# An antibody Fv against a Streptomyces barstar-domain protein

Let us start with the surface the antibody covers. Our target is a barstar domain-containing protein from Streptomyces, and the site is mostly helical, with acidic side chains beside a hydrophobic patch and a short loop to one side.

Target sequence: MQTSTHSIRPLSASETVPASAKEILGTRCRTNIDLYAEWASVLGFPAWFGHNWTAFEDCLRTLADGSGPVTIVLRNAALLLEDEGPRELGVFLDILESNAFGLLLLDDSACDLGRLARRVTAAGFSLSALAEG

Starting design: VH: DVQLQESGPSLVKPSQTLSLTCSVTGDSITSREWSWIRKFPGNRLEYMGYVNFDGSAYYNPSLKSRISITRDTSKNQYYLDLNSVTTEDTATYYCANRRLRYWGQGTLVTVSA VL: DIVLTQSPATLSVTPGNSVSLSCRASQSVDYFLHWYQQKSHESPRLLIKYAKMRHSGIPSRFSGSGSGTDFTLSINSVETEDFGMYFCQQDYDDLLTFGGGTKLEIK

In silico complex, binder last:
């Protein structure tokens, strides 16, 4: 599998988390409201961040323009928006894909990543396509 | 990048089957869900249906049983078959991914005696 | 099926002026409403996703507002390249539907 800095993919068995990676906790991303707060805190979104998808995308675009590639790892990735329906997960994935924004997915259990993959499918995406970037 | 291109006849007679092909490059056909959309002469757009990741398909109820959307993974193509056409099926037909981010150029199909 | 009703059907405008296009849904689509532009001889192009979110590469003169059943696309200071058809589209339901379109033309 070829990987890129803008893919959304599980960390492979042979990979280690880069030391420079920003770590986002899936335990703090179960709802869209919680996700906004966790991402803003970890990535340093500006004080005007409005805690909605529009502001979220604006901040990601600003980050991508200003800092070059940012490696983000999502720990406990199976919990990502788990308390939301597939439509909300779809919005999140659409935002990342539309802006070529990458994400490394980590979870303690392969079963849990399989559950996330099924939710990604229900949201109208393919994890394998996202992994290709 | 993902690119889509429609191909097929530009003229079909009433009561026949309209058959179109969408050729996909830049992505594997199994990695996305793929749609057909048509635009009638008055600029009305109609979503026709899509083929799922597993090759099954979902259709707009207004087209009832006369539509079929299938794919061929070895050719990286997917297809539209619309049976029993009438002049009311004259339209520009587009292929697109399910989320409508990537569109083909469109192909005009005229149904005429 | 969710019916999207666009108004007006045709909108004539002098370049430099601003316009607003309306889309009304027959039932709530929350924010799952998107706007497309289609110029002559081209495929539709996504402008606004999720009611208010400008797609990558779309000029800032385009903006969207609304939620639920009433939505607006605004074009501030219309440019000559903006003339064409505009469609709203919902994906709240599994079967996507489109509005009837608004033609933006030069006055």

All structures and binding outcomes here are predictions, with no affinity measurements behind them. Numbering is sequential along each chain. Binder residues carry VH or VL; the others belong to the target. Each candidate is built on, and compared with, the best so far, our working design.

## The target loop and the VL face

We begin with VH F53H, in CDR-H2, where phenylalanine rests against T121, G124, F125 and S126. The calculation disfavors it. Histidine keeps only T121 and S126, and the pose shifts, costing VL R54 its backbone hydrogen bond to R61. The smaller, more polar ring probably covers the loop less well.

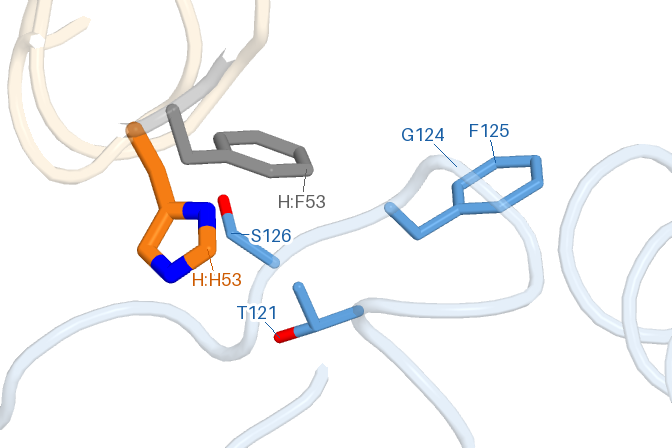
VH F53H is shown beside T121, G124, F125 and S126, with the old side chain gray, the new one orange and target residues blue. Dashes in these pictures mark polar contacts in a single prediction; the text goes by what most predictions agree on, which may be fewer bonds.

Next come VH D27H, VL F32S and VL S56E. The aspartate lies near the like-charged E132, the phenylalanine packs against R87 and V91, and the serine grazes R61 and S98. Predicted affinity falls sharply, and no reliable pose emerges. Losing the aromatic cover on V91 is a plausible cause, though three substitutions share the result.

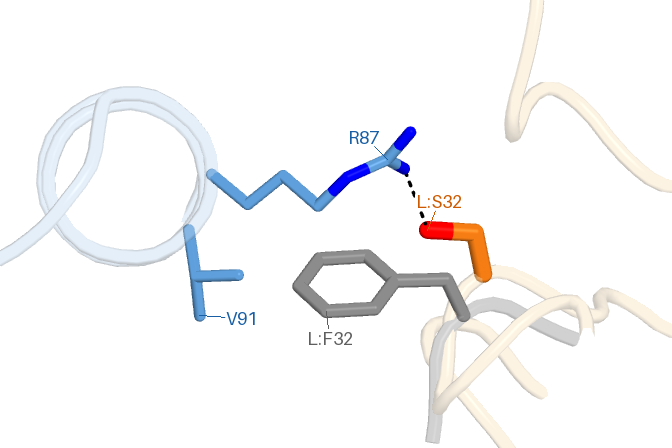
VL F32S is shown with R87 and V91.

Another candidate combines VH E33Y, VL F32Y and VL M53L. VH E33 just reaches G124, VL F32 lies on R87 and V91, and VL M53 nestles among W53, T54, E57 and I95. This is predicted to impair binding severely. The complex cannot be modelled with confidence, so we can only suspect that branched leucine or the added tyrosines fit poorly.

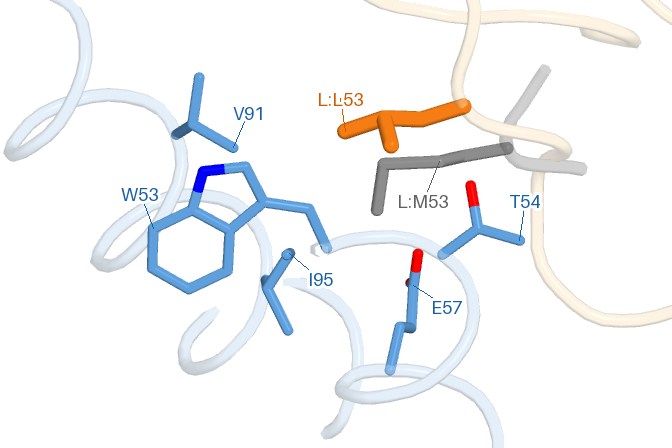
VL M53L is shown with W53, T54, E57, V91 and I95.

Now take VH E33Q, VH F53H and VL K49R. We have met both VH positions at the target loop; the framework lysine pairs with E57, hydrogen-bonds to S98 and sits near the positive R61. Predicted affinity rises, and this becomes the working design.

VH Q33 hydrogen-bonds to the T121 backbone and packs on G124, which VH R98 now also contacts. VL R49 gives up S98 but bridges both E57 and D94, while VH H53 packs only on T121. Since the histidine was disfavored alone, the gain probably comes from the other substitutions, which we cannot separate.

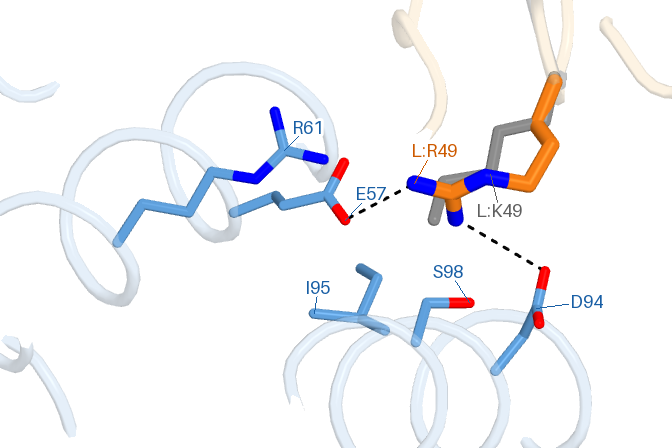
VL K49R is shown with E57, R61, D94, I95 and S98.

## Around V91 and D94

What about replacing tyrosines, with VL Y31N, VL Y50S and VL Y92R? VL Y31 hydrogen-bonds to E88, VL Y50 covers V91 and D94 and hydrogen-bonds to the latter, and VL Y92 holds R87 through packing and a backbone hydrogen bond. The calculation strongly disfavors the set and finds no dependable pose. Stripping so much aromatic surface likely undermines the VL face.

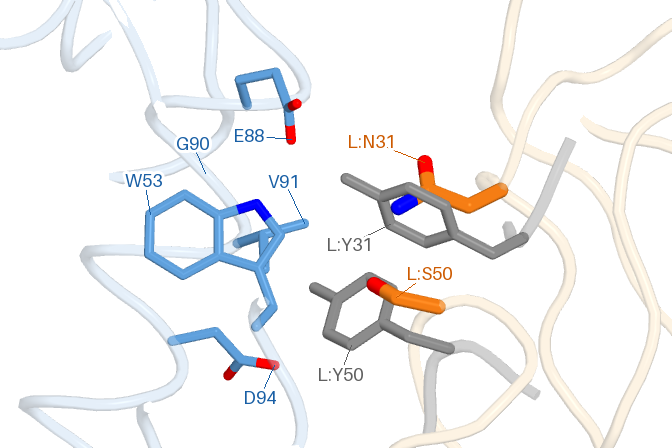
VL Y50S and VL Y31N are shown with W53, E88, G90, V91 and D94.

Consider VH R101E with VL Y31P and VL F32M. The CDR-H3 arginine forms a salt bridge with D94, while the CDR-L1 rings contact E88, R87 and V91. Predicted affinity is much lower. The glutamate now faces the like-charged D94, proline only brushes V91, and methionine packs on R87 alone. VH R99 gains salt bridges to D94 and E97, apparently too little to offset the repulsion and lost packing.

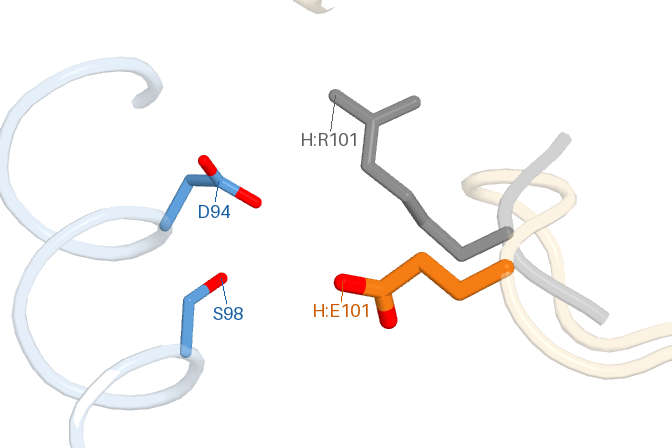
VH R101E is shown with D94 and S98.

## E97, S98 and their neighbors

VH R32N, on its own, replaces a CDR-H1 arginine that pairs with E97. The substitution is predicted to be beneficial, and we carry it forward. Asparagine merely skims S126, and VL Y50 loses its hydrogen bond to D94, but VH R99 gains a D94 salt bridge and packing on G124. Perhaps removing a nearby positive charge lets that arginine settle better.

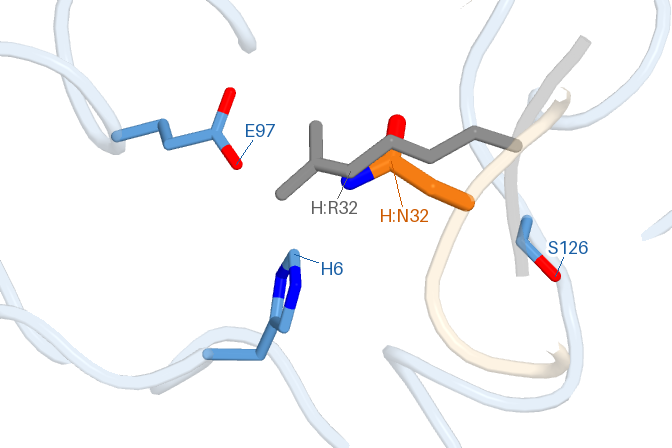
VH R32N is shown with H6, E97 and S126.

We turn to VH R101K, VH Y102F and VL R49T. The VH arginine pairs with D94, the tyrosine lightly touches E97, and the VL arginine spans E57 and D94. Here predicted affinity falls. Lysine reaches both D94 and E97, but neither phenylalanine nor threonine keeps a stable contact. The lost VL R49 salt bridges are the likeliest explanation.

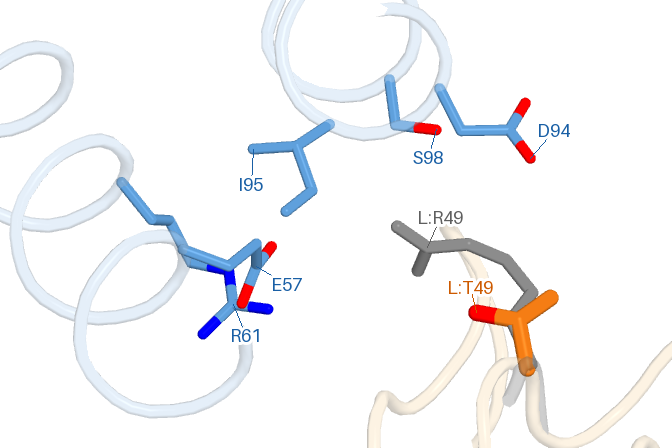
VL R49T is shown with E57, R61, D94, I95 and S98.

VH N32Q lengthens the amide that skims S126. Predicted affinity is essentially unchanged, so asparagine stays. Glutamine hydrogen-bonds to E97 while VH R99 loses its packing on G124, and these effects may cancel.

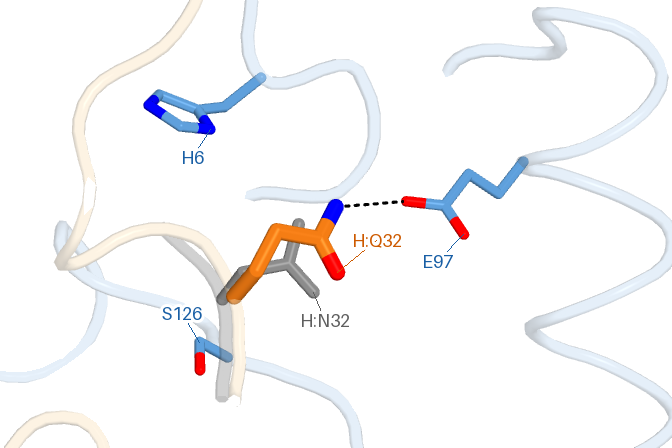
VH N32Q is shown with H6, E97 and S126.

The next candidate joins VH N52T, VH R101K and VL S56E. The asparagine grazes T121, the arginine pairs with D94, and the serine now hydrogen-bonds to the S98 backbone. Together they are predicted to be neutral, and we keep the working design. Threonine makes no lasting contact and glutamate loses the hydrogen bond, but lysine bridges D94 and E97. Either positive side chain seems acceptable at VH 101.

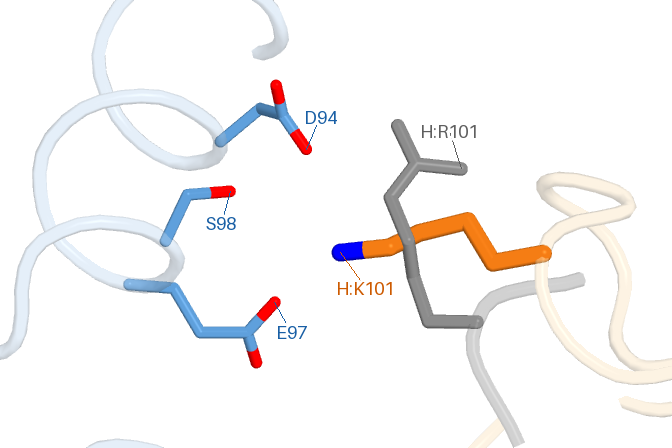
VH R101K is shown with D94, E97 and S98.

VL S56T adds a methyl group to that CDR-L2 serine at S98. The calculation has no clear preference, and serine remains. Threonine preserves the bond to the S98 backbone and adds one to R61, which may be too exposed to matter.

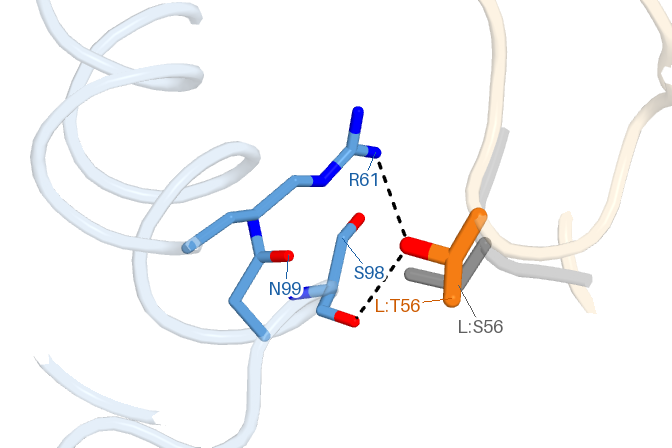
VL S56T is shown with R61, S98 and N99.

## CDR-H3 and the edges of the site

Now we have VH Q33P, VH R99D and VH Y102R. The glutamine hydrogen-bonds to the backbone of T121 and F125, the arginine bridges D94 and E97 while lying against G124 and F125, and the tyrosine brushes E97. The combination is predicted to be highly deleterious, with no trustworthy pose. Aspartate would probably repel the target's acids, and proline cannot donate the glutamine's hydrogen bonds.

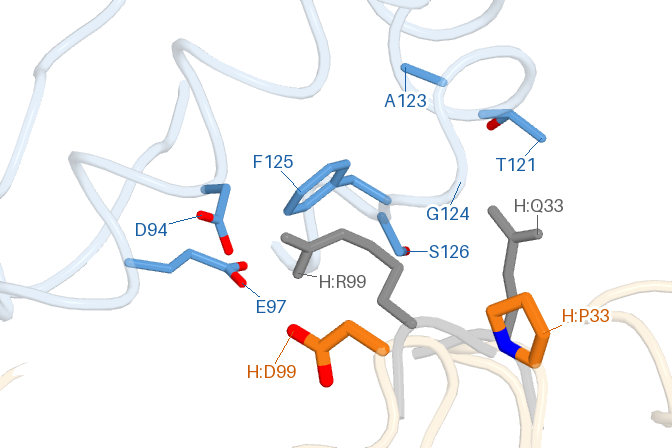
VH R99D and VH Q33P are shown with D94, E97, T121, A123, G124, F125 and S126.

VH R99N changes only that arginine between the acids and the loop. Predicted affinity is lower. Asparagine forms neither salt bridge and scarcely reaches G124 and F125, suggesting that this position needs charge and length.

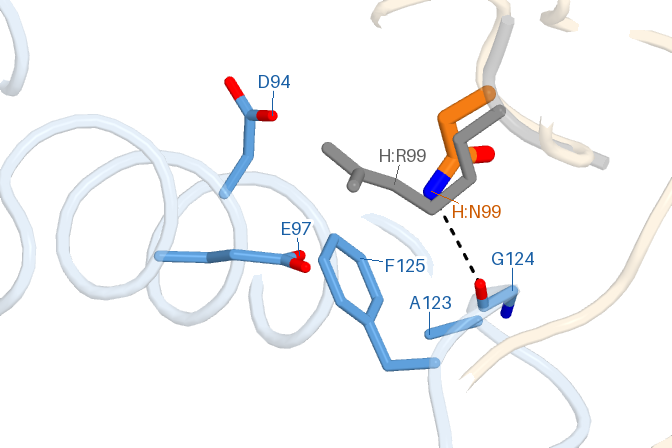
VH R99N is shown with D94, E97, A123, G124 and F125.

Then come VH S28W, VH S31D and VL Y92A. VH S28 has no regular partner, VH S31 grazes H6, S126 and A129, and VL Y92 holds R87. Predicted binding stays about level, leaving the working design in place. Tryptophan finds no partner either, aspartate hydrogen-bonds to S128, and alanine keeps the backbone bond to R87, now joined by one from VL D91. That tyrosine ring may be dispensable, or the new bonds may compensate.

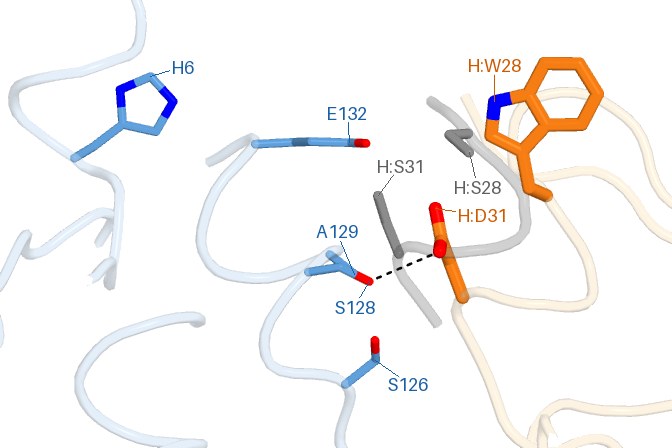
VH S31D and VH S28W are shown with H6, S126, S128, A129 and E132.

## What this surface asks of a binder

The best design overall carries VH R32N, VH E33Q, VH F53H and VL K49R. Its modelled interface is confident, and its predicted affinity is far above the starting design's.

Final design: VH: DVQLQESGPSLVKPSQTLSLTCSVTGDSITSNQWSWIRKFPGNRLEYMGYVNHDGSAYYNPSLKSRISITRDTSKNQYYLDLNSVTTEDTATYYCANRRLRYWGQGTLVTVSA VL: DIVLTQSPATLSVTPGNSVSLSCRASQSVDYFLHWYQQKSHESPRLLIRYAKMRHSGIPSRFSGSGSGTDFTLSINSVETEDFGMYFCQQDYDDLLTFGGGTKLEIK

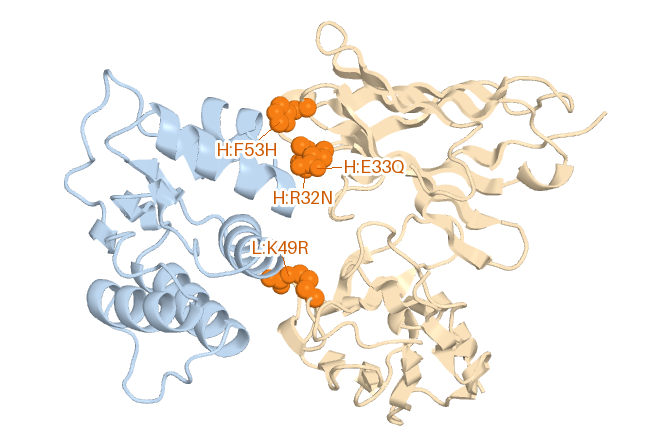
The whole final complex shows the target in pale blue, the binder in pale orange and the changed side chains as orange spheres.

The predictions favor long, positive side chains facing E57, D94 and E97: arginine at VH 99 and VL 49, and arginine or lysine at VH 101. Only VH 99 was tested singly among these. Placement matters, because at VH 32 a neutral amide is preferred to arginine.

At the target loop, the models favor glutamine at VH 33, bonding to the backbone. Around W53, V91 and I95, they favor keeping the aromatic VL F32 and VL Y50 and the flexible VL M53, although that evidence comes from grouped substitutions. VH 28, VH 31, VL 56 and VL 92 appear more forgiving.

The calculations argue against acids facing D94 and E97, against shortening the arginines that reach them, and against replacing several VL aromatics at once.